Scientist: The target is a GT2 family glycosyltransferase from an unclassified Curtobacterium, possibly just one domain, and the binder is a 73-residue minibinder.

Target sequence: MQRSTSPTDHAPLGISIVIPVGGVDDHLHEQFRAVRAQRTARPIDLVVAANRDVAAVRRAVAAHPWPADWSVRTLDASAVRGPAHARNVGWRHADHEIVLFCDGDDLVDAVWAEQMAVAVEAAGTCGGRLEYERLNPPALAARKSSSTDALPVKFRHLPFSPTCALGVRRELLAVADGFDEDLACGEDIDLCWRLAGLGVRMVFVPGAIVHYRLRMDARGAFGQALRYAADDAGLLRRRRPLGARWGIRDTLRQWAATVLAVARTPTGAEARIVAAQRLGGVLGRVWGTVRYRTYAL

Starting binder: MSRRERRERREERRRELREKLRRLARKVDDDEEQFKEVRKFIKDLDEEDRQFFVQLYLRYRRRKRRRDDDDDD

Modelled complex:
């Protein structure tokens, strides 16, 4: 009897799930339960990369009844501060060809891993759908509006996926040499754009859902936006020769939206959070423009 | 340059890239060393050649993984 040569006769590739962790809280335990509940027949390797509080993270991981056929490891990734380092430590210890990243403070949907894995196996890289309504107040969720139906784009450049919903073939990560640890923020955007330069276009996977947690306080929202926006100028400087664009019309649009957000602060606490985020963004772009000596306002 | 000449140059270039992969695969067996050599090689390729070589490399890695799995039992 002749052996079948159909592609469907091959065993499906295994999944390495990489989670960078900076501390233990109830949200991490919720995410661990969601990861444990993934519906897939593929082999799973869970790699939790502790950037801080390694002993506490090990105890938190050990507290969950992981399936016996999973490989589950907690790695010490505290040598360099930041999620880029933790993700690099994590994926470099991955045992499987499909690497899926998610964060410890979001919530992955039950079919997220399988949906991502099918796309990574076929296309090499993919990004999932961020969903904002389940875990956030309606006013904050509404700000993210229709952007849930496509991969984000920055500077009218290439698509990218936040690392909270990113899938990549391990070999592509190795050839790209992973995340740039010198970036304080935007390491995910930078990696995705470098992967696109290898000829592997990112596929959007609308069925691979991650329920995202927005910042619930104005101080936190401001600080996060400031840090992200400051590094945006560095990304723009790197990519302007390759077609990334940001000009005065974009600046005016952003500033007008910021003025409107500030004007709405009397309407409630959520409006103040939105205004804080936008103000942080504007100030971060000012700082980044100065620091990187490129127009990024 | 004619359409035919462009096609012939592309095919010649692709043969060269396939040969490069064969030499790399024979010379470097360690995965980490091989990744480093691939990074170094593709750095200076133009975009079309880089993309083509990376696709070749991914197919090679998939075949190599199958052989390694067979050797394990």

Where do they meet?

Colleague: Binder helices 2 and 3 cover a hydrophobic patch formed by target L172, V175 and L198, with charged residues around it. Every structure and outcome here is computed, and none comes from measurement.

Scientist: Each variant mutates the best binder so far, the parent sequence. What comes of Q to D at position 51 with R to Y at position 66?

Colleague: That variant is a far poorer predicted binder. In the parent, these helix 3 residues touch the target, Q51 at L198 and G199 and R66 at H10. The variant has no reliable placement, so neither mutation can be singled out.

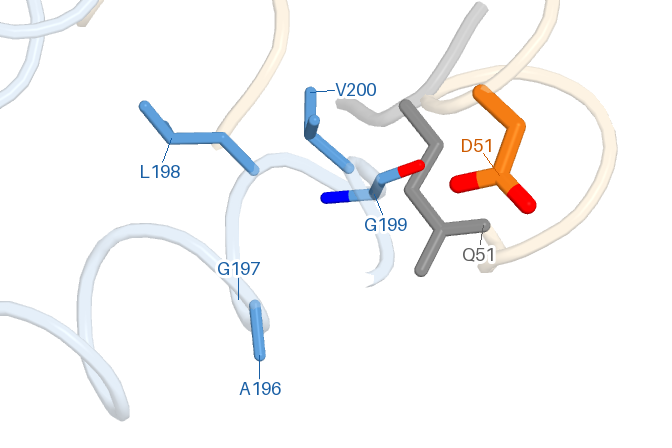
Q to D at position 51 near target L198 and G199, with the old side chain gray, the new one orange and target residues blue. Here and below, any dashes link polar atoms that lie close in one sampled model; the text follows the consensus of the predictions, so the two can differ.

Scientist: And R to L at position 50 with R to P at position 61?

Colleague: Binding is much less likely, by the model. Binder R50 hydrogen-bonds to the target's G197 backbone, while R61 lies against target E171. No dependable pose emerges, but leucine's side chain cannot make that bond, and proline probably disrupts helix 3.

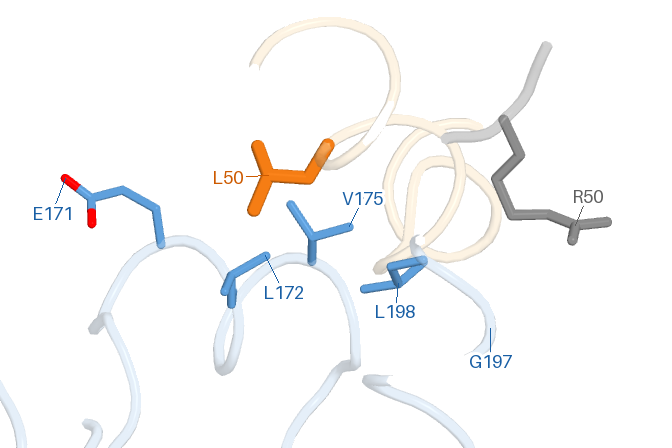
R to L at position 50, overlaid on the parent's pose near target G197 and L198.

Scientist: What about Q to E at position 34?

Colleague: This is a better predicted binder and becomes the parent sequence. Neither residue at this helix 2 position keeps a target contact, so the effect seems indirect. Binder F35, I42 and V54 gain packing against target V175, L198 and V200, respectively, and binder R62 no longer sits near the like charge of target R169. That may outweigh losing binder R39's salt bridge to D177 and Y57's contact with V175.

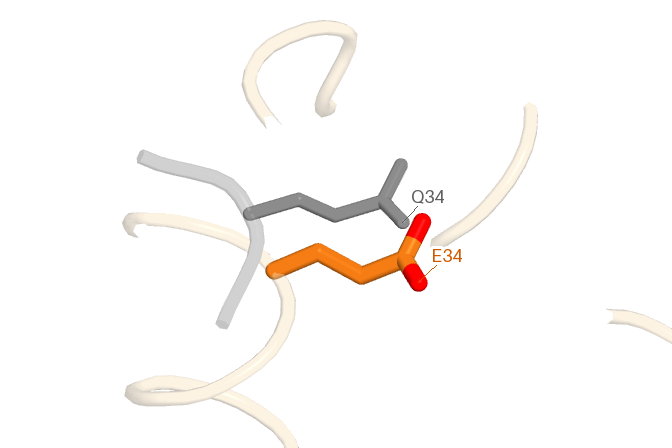
Q to E at position 34, with no target residue near enough to draw.

Scientist: Then F to A at position 35, F to D at position 52 and D to E at position 68?

Colleague: The variant is more likely to bind, by the model, and all three mutations carry forward. On helix 2, A35 keeps the phenylalanine's contacts with target A174 and V175 but not E171, while binder V54 gains target L198. Positions 52 and 68 make no lasting contact before or after. A large ring appears unnecessary at 35, though the credit cannot be divided.

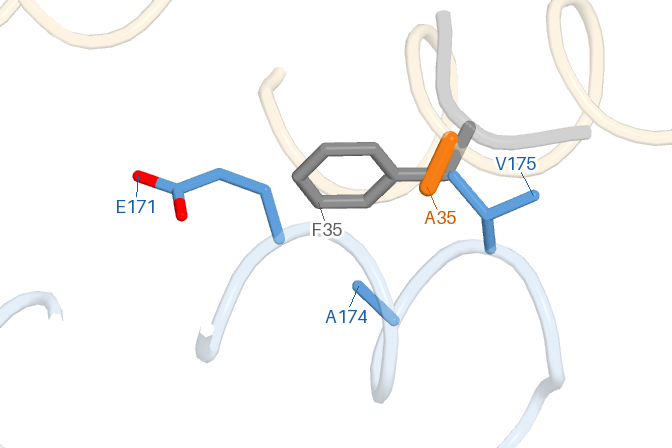
F to A at position 35, beside target E171, A174 and V175.

Scientist: How about R to M at position 39, E to D at position 47 and R to W at position 62?

Colleague: They give a far poorer predicted binder. The parent's R39 hydrogen-bonds to the target backbone at A174 and V175. Its R62 does so at D9 and A11 and pairs with E121, whereas its E47 only grazes G199. The variant cannot be placed confidently, perhaps because both arginines' polar contacts go at once.

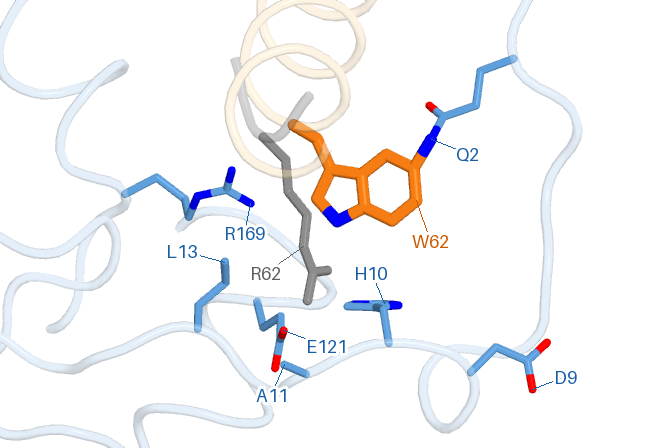
R to W at position 62, near target D9, H10, A11 and E121.

Scientist: What happens with E to K at position 47 and V to A at position 54?

Colleague: By the model, binding is far less likely. On helix 3, V54 rests against target L198 and V200, which alanine hardly reaches, and K47 loses the glutamate's faint contact. The binder shifts, and its R50, R62 and R65 lose contacts too. Reduced hydrophobic packing is a plausible cause, although the charge reversal may contribute.

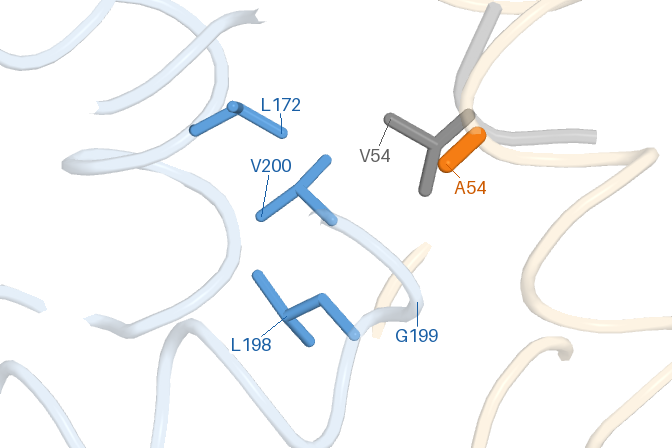
V to A at position 54, among target L172, L198 and V200.

Scientist: And R to H at position 39?

Colleague: It is a poorer predicted binder. Histidine still touches target V175 but gives up the backbone hydrogen bonds and the D177 contact, presumably through shorter reach. Binder V54 also loses target L198, and binder R61 its salt bridge to E171.

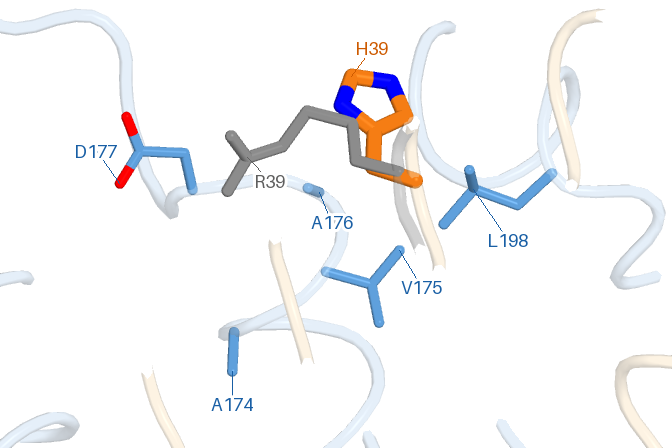
R to H at position 39, near target A174, V175 and D177.

Scientist: What do A to S at position 35 and R to K at position 50 do?

Colleague: The variant is about as likely to bind, by the model, so the parent sequence stays. Serine keeps the contacts with target A174 and V175, and lysine still bonds to the G197 backbone and touches L198, adding G199. Some contacts elsewhere go, but both replacements seem to preserve the local chemistry.

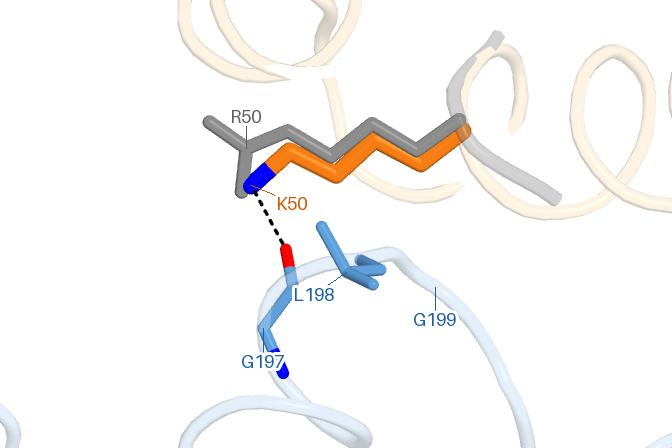
R to K at position 50, beside target G197, L198 and G199.

Scientist: How do I to V at position 42, L to Y at position 56 and R to Y at position 66 fare?

Colleague: The result is a much poorer predicted binder. Valine retains the contact with target L198, and position 56 has no stable contact either way. Tyrosine at 66 loses arginine's hydrogen bond to the target's T8 backbone, and the binder moves. That bond may help anchor helix 3, but its role is not isolated.

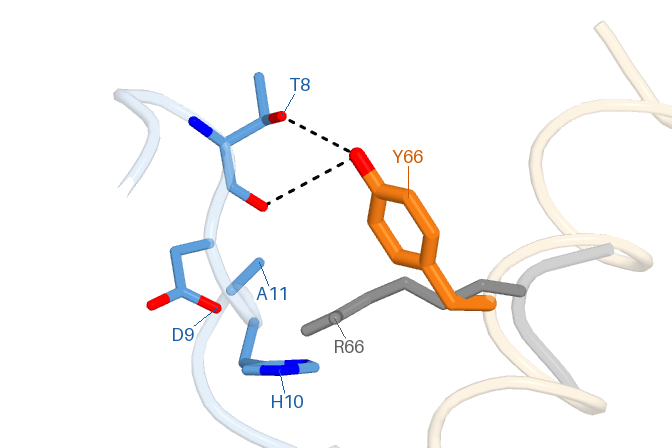
R to Y at position 66, by the target loop from T8 to A11.

Scientist: What about Q to K at position 55, L to I at position 58 and R to H at position 62?

Colleague: This variant is less likely to bind, by the model. Binder I58 keeps target L172 but loses R169. H62 merely brushes R169, giving up arginine's bonds to target D9, A11 and E121, while position 55 remains without a steady partner. Binder I42 and V54 also lose packing, suggesting a looser hydrophobic center.

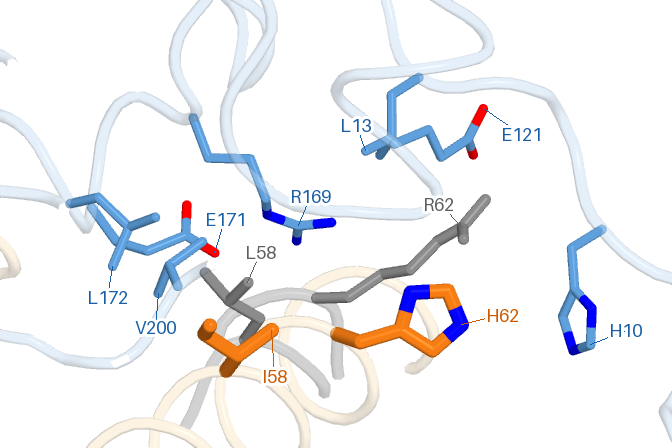
R to H at position 62 and L to I at position 58, near target E121, R169 and L172.

Scientist: And R to K at position 39?

Colleague: It is a comparable predicted binder and is not kept. Lysine touches target V175 without arginine's backbone hydrogen bonds. Those bonds therefore look dispensable, and their loss alone cannot explain the histidine result.

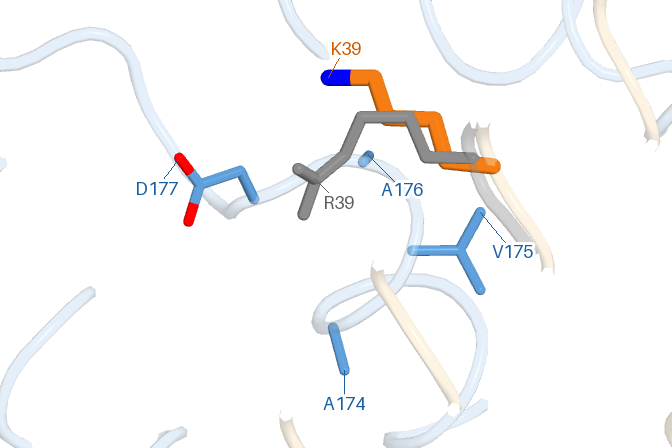
R to K at position 39, alongside target A174, V175 and D177.

Scientist: What follows from E to Q at position 11, A to T at position 35 and R to F at position 50?

Colleague: The model makes binding far less likely. It finds no trustworthy pose, so only the parent's contacts can guide us. There, E11 on helix 1 has no regular partner and A35 sits against target A174 and V175. Phenylalanine cannot replace R50's hydrogen bond to target G197, which makes it a suspect, though threonine could also matter.

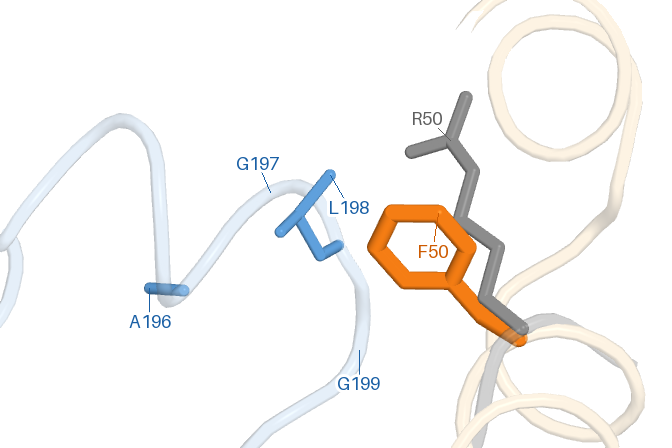
R to F at position 50, superimposed on the parent's pose beside target G197 and L198.

Scientist: Then R to M at position 50 with L to V at position 58?

Colleague: That is a far poorer predicted binder, and its placement is uncertain. Methionine has no side-chain donor for target G197, and valine may be too short to match leucine's contacts with target R169 and L172. Either could be responsible.

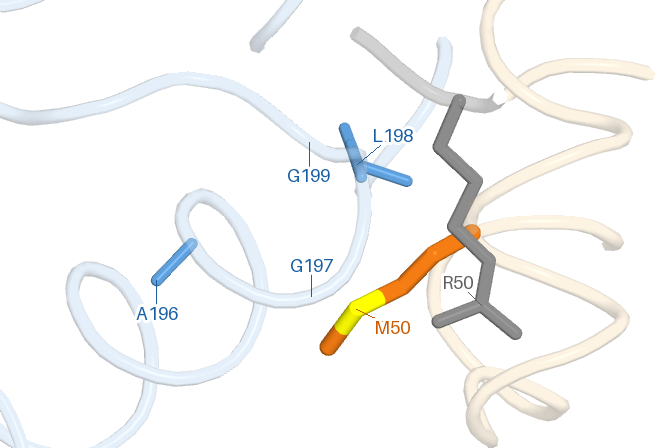
R to M at position 50, laid over the parent's pose near target G197 and L198.

Scientist: What of L to Q at position 58, R to Y at position 63 and R to S at position 65?

Colleague: The variant is much less likely to bind, by the model, and has no convincing pose. A polar side chain replaces the leucine against target L172, and the salt bridges from binder R63 to target D9 and binder R65 to target E97 are no longer possible. Helix 3 probably loses several supports together.

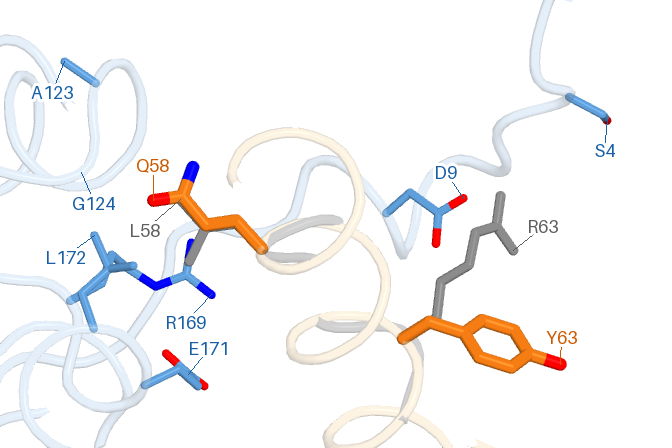
L to Q at position 58 and R to Y at position 63, near target D9, R169 and L172.

Scientist: And R to H at position 39 with R to D at position 62?

Colleague: This pair makes a better predicted binder and gives the new parent sequence. H39 lies against target V175 and L198. D62 trades arginine's loop contacts and E121 pairing for a salt bridge to target R169, despite the like charge of E171 nearby. Binder V54 swaps target L198 for L172, and R66 gains target H10. Since H39 alone is unfavorable in the same parent, the aspartate makes the difference, plausibly through its new bridge.

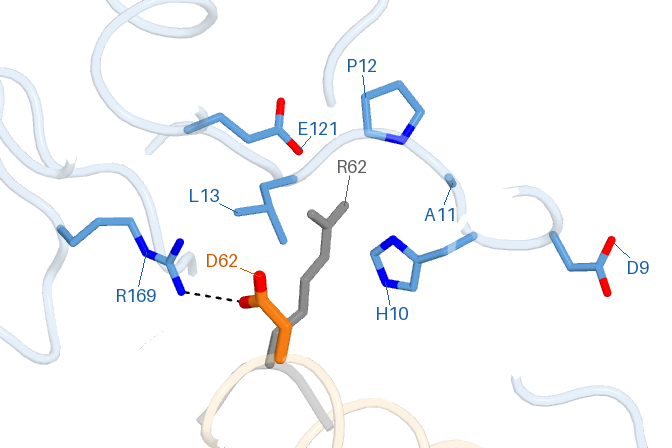
R to D at position 62, near target H10, E121 and R169.

Scientist: What about H to R at position 39, D to F at position 52 and R to E at position 59?

Colleague: Binding is less likely, by the model. R39 regains its backbone bonds to target A174 and V175 and forms a salt bridge with D177, yet binder I42 and V54 lose hydrophobic contacts. Positions 52 and 59 hold no steady contact in either form but may act indirectly. Extra polar bonds apparently guarantee no gain.

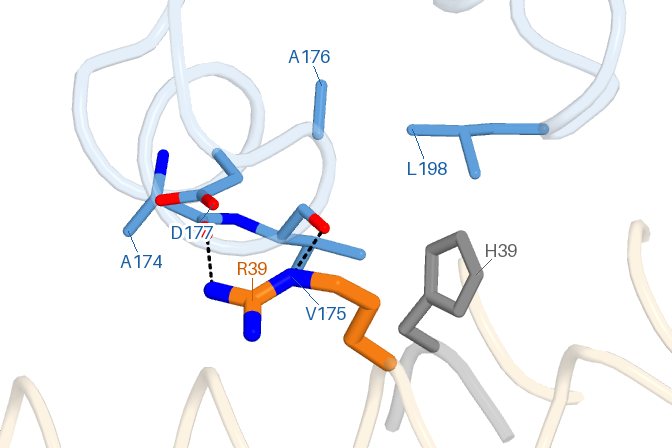
H to R at position 39, beside target V175, D177 and L198.

Scientist: And K to E at position 20 with I to L at position 42?

Colleague: It is about as good a predicted binder, and the parent sequence stands. Position 20 on helix 1 has no persistent contact either way, and leucine meets target L198 as isoleucine does, consistent with their similar size and hydrophobicity.

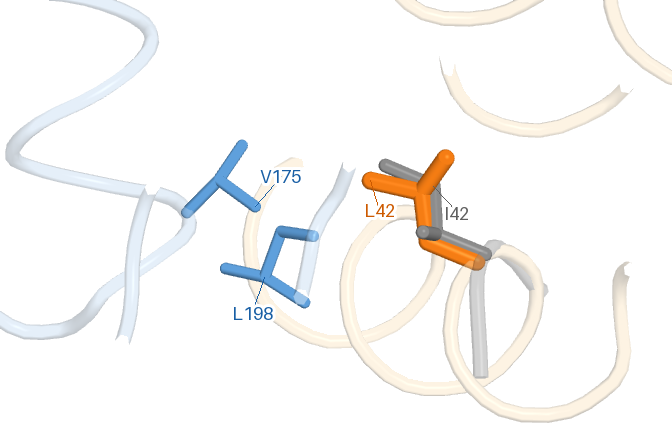
I to L at position 42, near target V175 and L198.

Scientist: Which design comes out best overall?

Colleague: The one carrying E34, A35, H39, D52, D62 and E68, a far better predicted binder than the start, with a confidently modelled interface.

Its sequence is: MSRRERRERREERRRELREKLRRLARKVDDDEEEAKEVHKFIKDLDEEDRQDFVQLYLRYRDRKRRREDDDDD

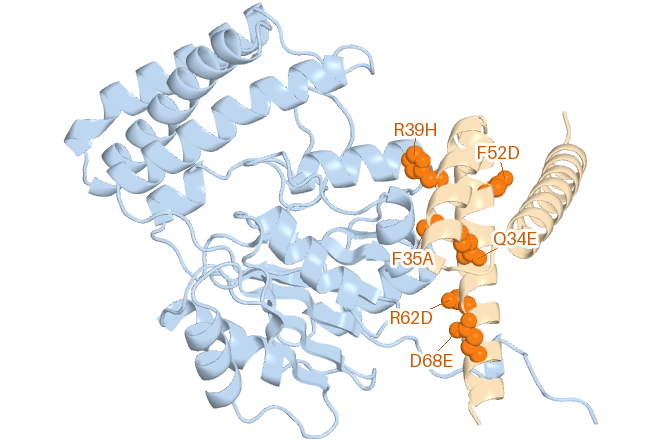
The final complex, with the target pale blue, the binder pale orange and side chains that differ from the start as orange spheres.

Scientist: So what does this target want from a binder?

Colleague: The predictions favor a hydrophobic center, with binder V38, isoleucine or leucine at 42, V54 and L58 covering target L172, V175, L198 and V200. A small residue suffices at 35. Position 39 rests on target V175, with histidine favored only alongside D62.

Around that center, they favor arginine or lysine at 50 to bond with the target's G197 backbone, aspartate at 62 facing target R169, and arginines at 61, 65 and 66 against target E171, E97 and H10. They argue against hydrophobic residues at 50, shrinking 54, replacing L58, tyrosine at 66 and proline in helix 3, although each of those warnings rests on variants with several mutations.